Designing an antibody Fv against an ANTAR domain-containing protein

The surface this antibody covers, on an ANTAR domain-containing protein from Actinokineospora, combines helices with an extended loop near the end of the sequence. The helices present hydrophobic patches among charged and polar side chains, while the loop offers both side chains and exposed backbone.

Target sequence: MPPAARQANTPDPRQITEDACCALVGAHTTIGADVVTAVVLQAAGELVNRARAPEEFRRLLHRRATARLAAMTGVLTPIKSG

Starting design: VH: EVQLVQSGAEVKKPGSSVKVSCKASGGTFRYYAYSWVRQAPGQGLEWMGAIIPVNGITNYAQKFQGRVTITADESTSTAYMELSSLRSEDTAVYYCARGFDIGGSANYWGQGTLVTVSS VL: NFMLTQPHSVSESPGKTVTISCTRSSGDIEDYYVQWYQQRPGSAPTTVIYEDDFRSSGVPDRFSGSIDSSSNSASLTISGLKTEDEADYYCQSFDSSLNEGIFGGGTKLTVL

A model of the two together, with the target as the first chain:
């Protein structure tokens, strides 16, 4: 009898957060990797019990972390609506 | 838990300067933005400026440009606001606040520091 | 210069719902996050809502934030009003033309 196959393919919040860290460190090379990682971890901690689904968590994490990283340049840029 | 503890109340004469401190605990100091906000008696909140300690970038309200200096010391997890050329209308409670951006967002607030400027 | 306009005061009965508006006079409300702060008399402000609609830790879920692009405004909604909700409420956002944080004028909430 197969196990619940859905379980094997559902990414957990930790994996989504690690993927976001890797992506955003690569996208923000003028900001130190430790700073990018801290920003992503902070946003992930705020979202982990708020998002209803893994894809929602991924989108909100990326959007909020990106907005915060942009703000660190001393000029705030408009938040883009999805 | 995150705490922002400010220095004690000050009484100053016109023309002098005041430097208020804000010690942060319960988190990693260098990765947040720290704003200074004041409130004159019976009035609303007024943003003065902010700093991001990790890169030292500051942003000051035009009204205070030239009179305000905001600094941070990572070794003590302390932000500072210095206001020079004090006038009686600078009498206010001065708050530090921690947020995520140089534009003045705040999630946590200090207890406030009353600065009284009297002749 | 842009303004964040709030009503001077609002009042409502315990158990009811109140909405406090914050209207941006120029530029788009959607472009920059809105925060909401509560200040009880004699106390420091506390954050109730940040980044448009996130509740700060310890804030009851009867507090909610929202954005309405058609009226270019943000709103703080408090349901199940309690007497302890009586306070001044400030919205805050960013003025890109001045490169400054800007507060609304504040709203005194009275719970009758």
């Amino acid at each position: 009898m197969p196990p619940a196959a859905r379980q094997a393919n559902t990414p957990d919040p930790r994996q989504i957060t690690e993927d976001a860290c890797c992506a955003l460190v690569g996208a923000h090379t003028t900001i130190g990797a430790d700073v990018v990682t801290a920003v992503v971890l902070q946003a992930a901690g705020e979202l982990v019990n708020r998002a209803r689904a893994p894809e929602e968590f991924r989108r909100l994490l990326h959007r909020r972390a990106t907005a915060r990283l942009a703000a660190m340049t001393g000029v705030l840029t408009p938040i883009k609506s999805g | 838990e995150v705490q922002l503890v400010q220095s004690g109340a000050e009484v100053k004469k016109p023309g002098s300067s005041v430097k208020v401190s804000c010690k942060a605990s319960g988190g990693t100091f260098r990765y947040y933005a720290y704003s200074w906000v004041r409130q004159a008696p019976g009035q609303g909140l007024e943003w003065m400026g902010a700093i991001i300690p990790v890169n030292g970038i500051t942003n000051y309200a035009q009204k205070f440009q030239g009179r305000v200096t905001i600094t941070a010391d990572e070794s003590t997890s302390t932000a500072y606001m210095e206001l020079s050329s004090l006038r009686s209308e600078d009498t206010a409670v001065y708050y530090c606040a921690r947020g995520f951006d140089i534009g003045g967002s705040a999630n946590y607030w200090g207890q406030g520091t009353l600065v009284t400027v009297s002749s | 210069n842009f303004m964040l306009t709030q009503p001077h005061s609002v009042s409502e009965s315990p158990g009811k719902t109140v909405t406090i508006s914050c209207t941006r006079s120029s530029g788009d409300i959607e472009d920059y996050y809105v925060q909401w702060y509560q200040q009880r008399p004699g106390s420091a402000p506390t954050t109730v809502i940040y980044e448009d609609d996130f509740r700060s830790s310890g804030v009851p879920d009867r507090f909610s934030g929202s954005i309405d692009s058609s009226s270019n405004s943000a709103s703080l909604t408090i349901s199940g009003l309690k007497t302890e909700d009586e306070a001044d409420y400030y919205c805050q956002s960013f003025d890109s033309s001045l490169n400054e944080g800007i507060f609304g004028g504040g709203t005194k909430l009275t719970v009758l």

All structures and binding outcomes here come from computation, and none has been measured. Binder residues carry H: for the heavy chain or L: for the light chain, and target residues have no prefix. Numbering is sequential along each chain. Each round makes its replacements in the template, the best design so far, and is judged against it.

1. Q: What happens when H:R30K in CDR-H1 is combined with L:F94Y in CDR-L3? A: The pair is predicted to improve binding and becomes the template. H:R30 forms a salt bridge with D34, whereas the lysine finds no lasting partner. L:Y94 keeps the phenylalanine's contact with L76 and adds a hydrogen bond to its backbone, and L:N99 gains one to the backbone of G74. These bonds may outweigh the lost salt bridge, but neither replacement is tested alone.

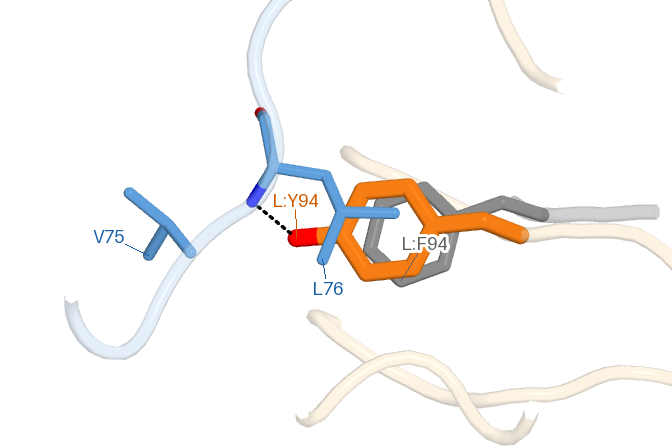
L:F94Y beside V75 and L76, with the old side chain in gray, the new one in orange and target residues in blue. In every panel, a dashed line is a polar contact in that particular model; the text counts only contacts that most of the models share.

2. Q: How do L:D31E and L:Y33P fare together in CDR-L1? A: Predicted affinity decreases sharply, and the template stays. In the template, L:D31 rests against P78 and shares a backbone-to-backbone hydrogen bond with I79, which L:Y33 also touches. The variant cannot be placed reliably on the target. Proline removes an aromatic ring and restricts the backbone, so it may distort this loop, though the glutamate could also contribute.

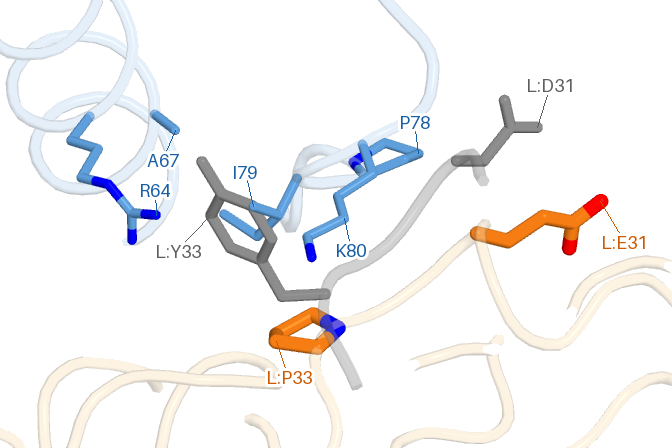
L:D31E and L:Y33P with R64, A67, P78, I79 and K80.

3. Q: What does L:Y32I do in the same loop? A: It is disfavored by the calculation and is dropped. The tyrosine lies along L76, T77 and P78, while isoleucine instead makes a backbone hydrogen bond to K80, and the binder shifts. Contacts appear elsewhere with M72, T77 and K80, but H:Y32 loses Q42 and H:I57 loses T73. The broad ring seems to help position the whole Fv.

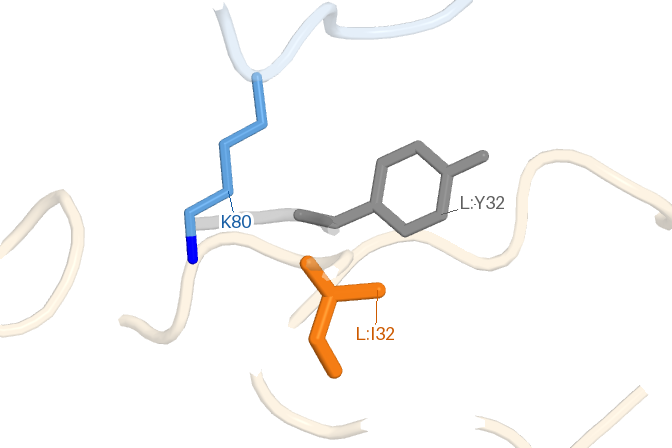
L:Y32I near K80, with the old binder laid onto the new pose.

4. Q: What follows from L:D31T? A: This replacement is predicted to impair binding, so aspartate stays. Threonine preserves both the packing against P78 and the backbone hydrogen bond with I79. It removes a negative charge and adds a branch near the backbone, but the contacts themselves do not explain the result.

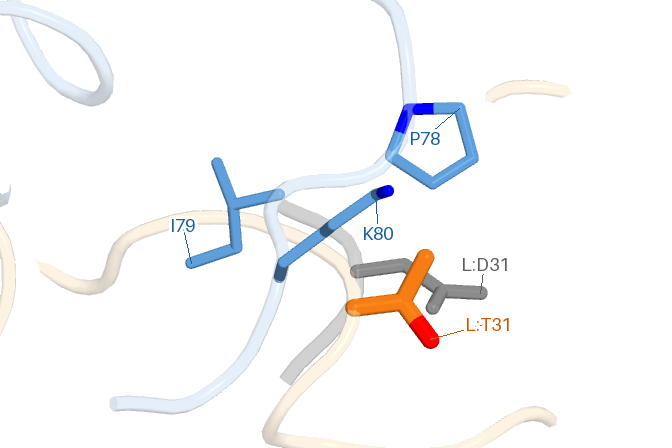
L:D31T with P78, I79 and K80.

5. Q: How does the design respond to L:Y32L? A: Predicted affinity decreases greatly, and tyrosine is retained. Its contacts with L76, T77 and P78 give way to a complex too uncertain to interpret. Leucine is hydrophobic but lacks a flat ring and a hydroxyl, which suggests that hydrophobicity alone is insufficient against this stretch of loop.

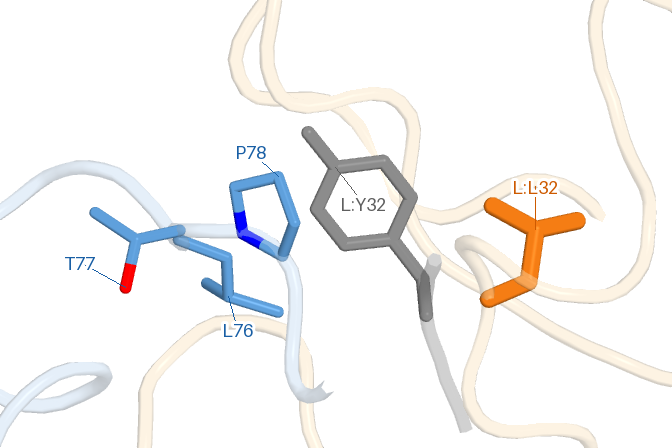
L:Y32L with L76, T77 and P78, the variant laid onto the earlier design's pose.

6. Q: What about a charged side chain there, L:Y32R? A: Arginine is predicted to impair binding and is not kept. No dependable binding arrangement emerges, so no new contacts can be assigned. Isoleucine, leucine and arginine all fall short of tyrosine, consistent with a need for its shape across L76, T77 and P78.

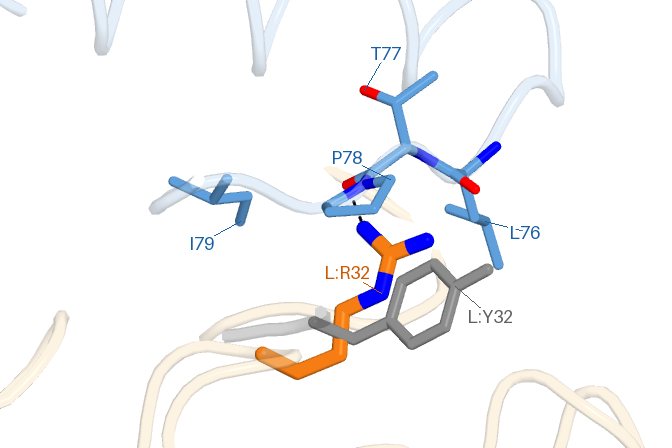
L:Y32R with L76, T77, P78 and I79.

7. Q: What is the effect of H:Y31I in CDR-H1? A: Predicted affinity increases, and isoleucine enters the template. It gives up the tyrosine's hydrogen bond to D34, keeps V35 and A38, and reaches V39. Elsewhere, H:V54 meets V35, and salt bridges form from H:K30 to D34 and from L:E30 to K80. A compact aliphatic group probably fits this patch of small hydrophobic helix residues more closely.

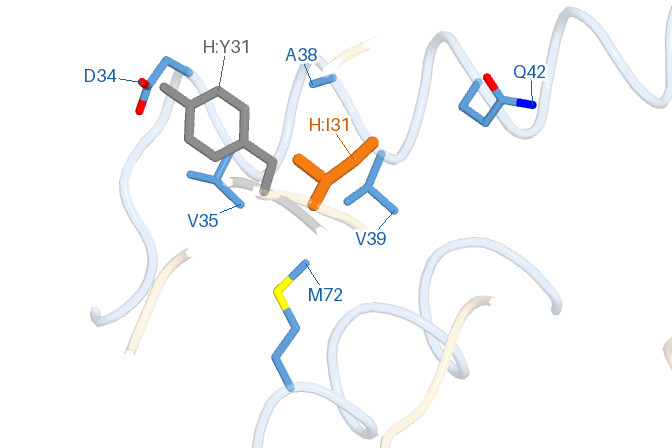
H:Y31I with D34, V35, A38, V39, Q42 and M72.

8. Q: What comes of pairing H:I52V in CDR-H2 with L:D31I? A: The combination is disfavored by the calculation, and neither is carried forward. H:V52 still touches M72, and L:I31 keeps P78 and the backbone bond with I79. However, L:Y32 loses T77 and L:Y94 loses its hydrogen bond to L76. The cost may lie in these indirect losses, which cannot be assigned to either replacement.

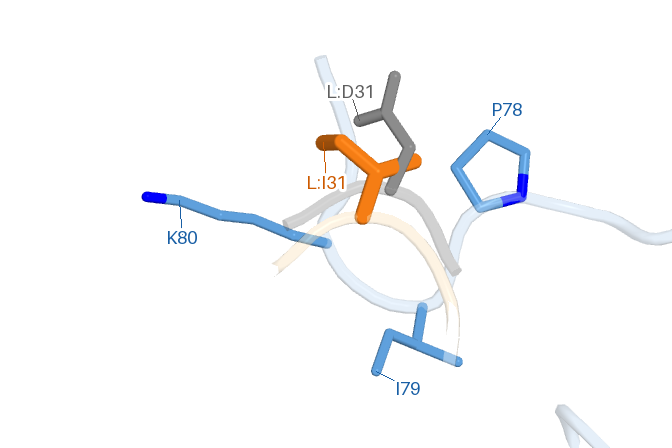
L:D31I with P78, I79 and K80.

9. Q: What does shortening an acidic side chain in CDR-L1, L:E30D, do? A: Predicted affinity is about the same, and the template stays. Glutamate lies against K80 and forms a salt bridge with it, while aspartate only grazes I79 and K80. H:F100 also loses contact with Q42. The salt bridge appears to contribute little, as is common for ion pairs exposed to water.

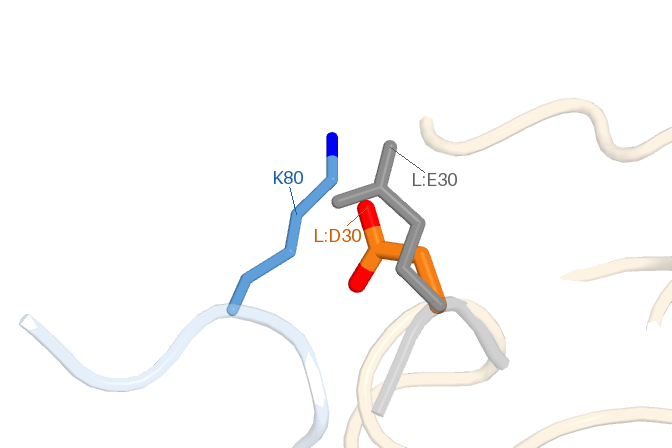
L:E30D beside K80.

10. Q: How do H:Y32H in CDR-H1 and L:N99Y in CDR-L3 perform? A: Together they are predicted to impair binding and are set aside. H:Y32 hydrogen-bonds to Q42, which the shorter histidine scarcely reaches. L:N99 only brushes G74 and V75, whereas tyrosine settles against V75. That added packing may be too little to offset the lost bond.

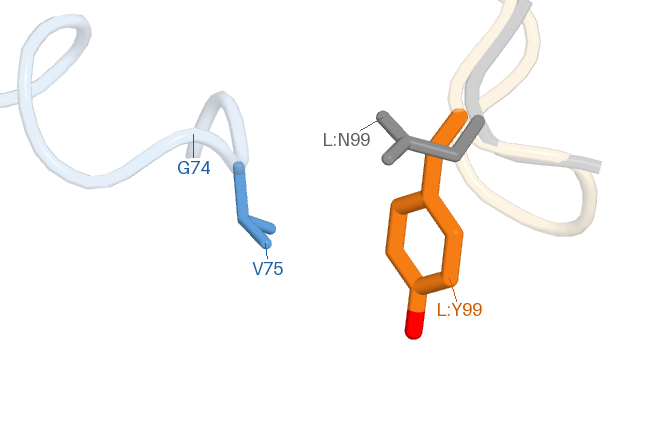
L:N99Y with G74 and V75.

11. Q: What happens with H:I31F? A: It is strongly disfavored by the calculation, so isoleucine remains. Isoleucine sits against V35, A38 and V39, but the phenylalanine variant has no trustworthy placement. A ring may be too bulky for this patch, and the original tyrosine may have partly compensated through its hydrogen bond to D34, which phenylalanine cannot make.

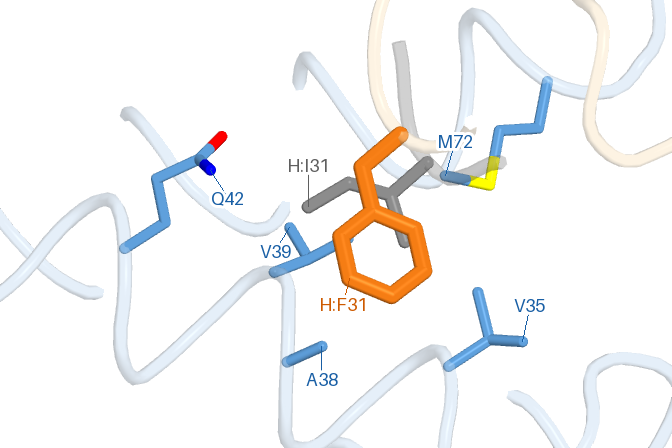
H:I31F with V35, A38, V39, Q42 and M72.

12. Q: And at the next position, what does H:Y32I do? A: Predicted affinity decreases, and the template is unchanged. The hydrogen bond to Q42 disappears, and isoleucine makes no persistent target contact. The framework residue L:Y50 also loses its hydrogen bond and packing with E46. The reach and polar tip of H:Y32 seem to suit this polar part of the helix.

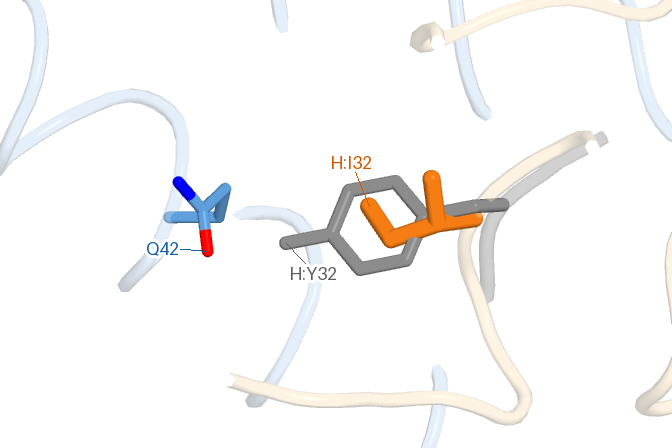
H:Y32I beside Q42.

13. Q: How does a larger ring in CDR-L2, L:F54W, compare? A: The calculation has no clear preference, so phenylalanine stays. Both rings contact L47 and R64, and tryptophan adds R50. L:E51 gains packing against R64 and is no longer close to the like-charged E46, but L:Y50 loses its packing with E46. These gains and losses may cancel.

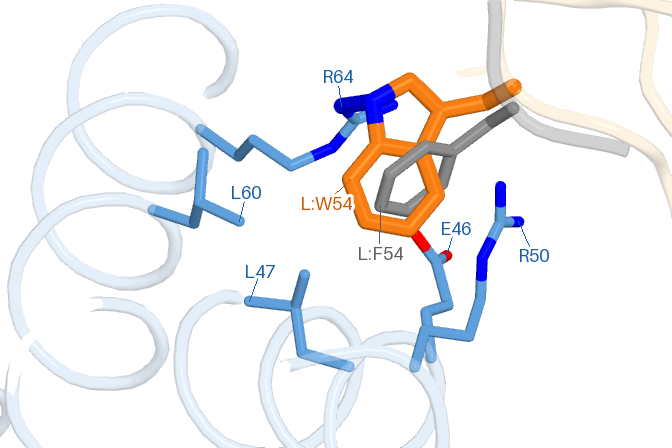
L:F54W with E46, L47, R50, L60 and R64.

14. Q: What results from H:I52F in CDR-H2? A: It is favored by the calculation and joins the template. Isoleucine touches M72, while phenylalanine covers A71 as well. The wider ring probably buries more hydrophobic surface at this helix end. The L:E30 salt bridge to K80 is lost, again suggesting that it is dispensable.

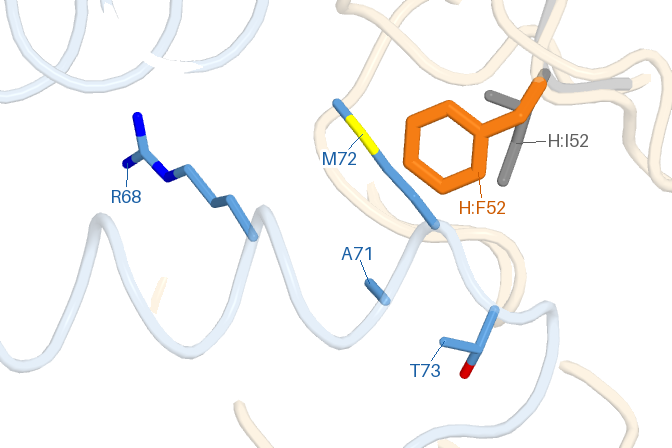
H:I52F with R68, A71, M72 and T73.

15. Q: What happens when H:Y32N accompanies H:F100E in CDR-H3? A: The pair is predicted to impair binding and is discarded. Asparagine keeps the hydrogen bond to Q42 without the tyrosine's packing. H:F100 contacts Q42, E46 and R68 in this template, whereas glutamate retains packing only with R68 and brings its negative charge near E46. L:Y50 loses E46 too. Repulsion and lost packing are plausible causes, even though H:I31 gains Q42 and M72 and L:E51 is no longer near E46.

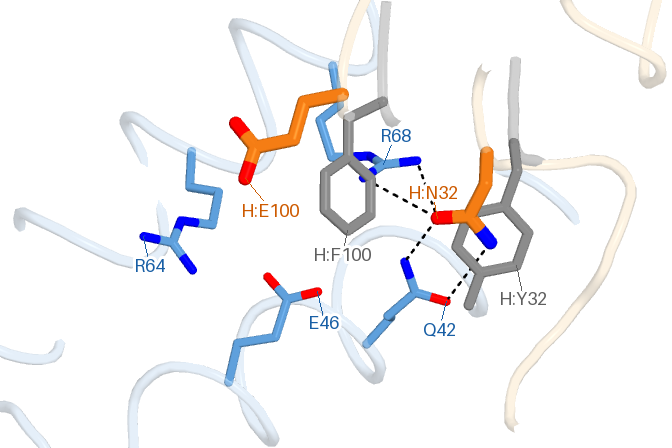
H:F100E and H:Y32N with Q42, E46, R64 and R68.

16. Q: What does H:I57D change in CDR-H2? A: Predicted binding is essentially unchanged, and isoleucine is kept. Aspartate preserves the contact with T73, touches G74 and hydrogen-bonds to its backbone. The new bond may only repay the cost of stripping water from a charged group.

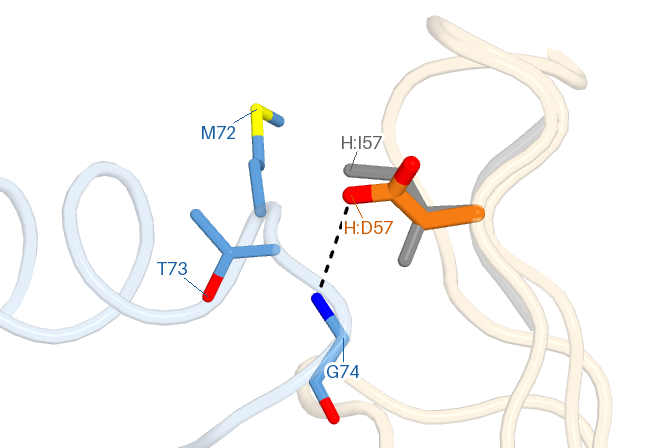
H:I57D with M72, T73 and G74.

17. Q: How do H:I102T in CDR-H3 and L:L98I in CDR-L3 fare? A: Predicted affinity increases, and both enter the template. H:I102 simply rests against G74, whereas threonine hydrogen-bonds to its backbone, which glycine leaves accessible. Neither L:L98 nor L:I98 has a stable target contact. The new bond is the likelier explanation, but no variant separates the two replacements.

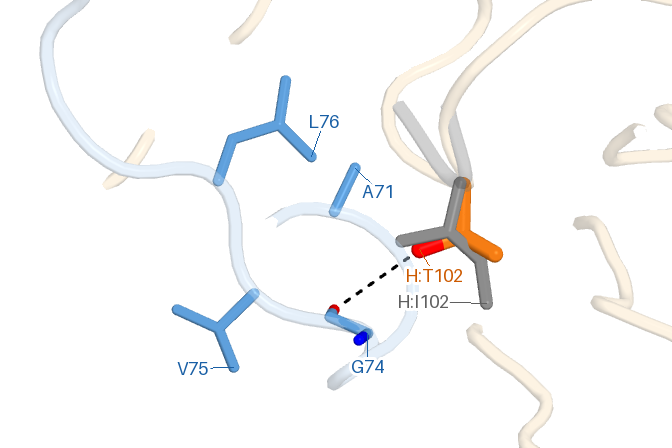
H:I102T with A71, G74, V75 and L76.

18. Q: What does adding a hydroxyl through H:F100Y do? A: Predicted affinity stays about level, and the template stands. Here phenylalanine contacts only R68, while tyrosine also lies against Q42 and E46 and hydrogen-bonds to E46. The extra contacts bring no clear predicted gain, perhaps because the new bond replaces bonds to water.

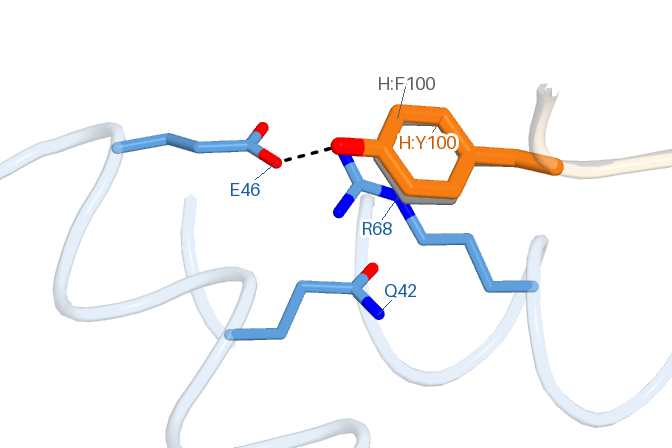
H:F100Y with Q42, E46 and R68.

The best design overall is the template from round 17, carrying H:R30K, H:Y31I, H:I52F, H:I102T, L:F94Y and L:L98I. It is strongly favored over the start by the calculation, and its interface is predicted with confidence.

Final design: VH: EVQLVQSGAEVKKPGSSVKVSCKASGGTFKIYAYSWVRQAPGQGLEWMGAIFPVNGITNYAQKFQGRVTITADESTSTAYMELSSLRSEDTAVYYCARGFDTGGSANYWGQGTLVTVSS VL: NFMLTQPHSVSESPGKTVTISCTRSSGDIEDYYVQWYQQRPGSAPTTVIYEDDFRSSGVPDRFSGSIDSSSNSASLTISGLKTEDEADYYCQSYDSSINEGIFGGGTKLTVL

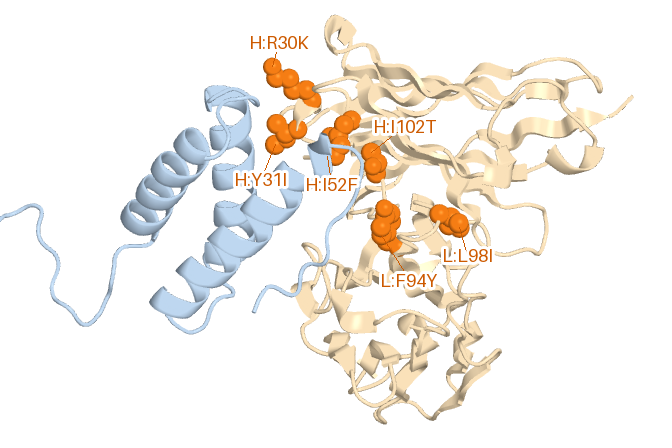
The whole final complex, with the target in pale blue, the binder in pale orange and side chains that differ from the start as orange spheres.

Along the target's loop, the predictions favor aromatic packing and hydrogen bonds to backbone. L:Y32 spans L76 to P78, flanked by L:Y33 against I79 and by L:D31, where aspartate is preferred to threonine. Hydroxyl-bearing L:Y94 at L76 and H:T102 at G74 fit this pattern, although each is favored only as part of a pair.

On the helices, the predictions favor hydrophobic groups sized to their patches: compact H:I31 against A38 and V39, and aromatic H:F52 over A71 and M72. Tyrosines H:Y32 and L:Y50 supply hydrogen bonds to Q42 and E46. Acidic L:E51 pairs with R64 and R68, and L:D53 with R64, though these two and L:Y50 are never varied. There is latitude at L:E30, L:F54, H:I57 and, for another aromatic ring, H:F100.

The predictions argue against aliphatic or basic replacements for L:Y32, a ring in place of H:I31, and shorter side chains in place of H:Y32. On the weaker evidence of paired replacements, they also discourage proline in place of L:Y33 and a negative charge in place of H:F100, beside E46.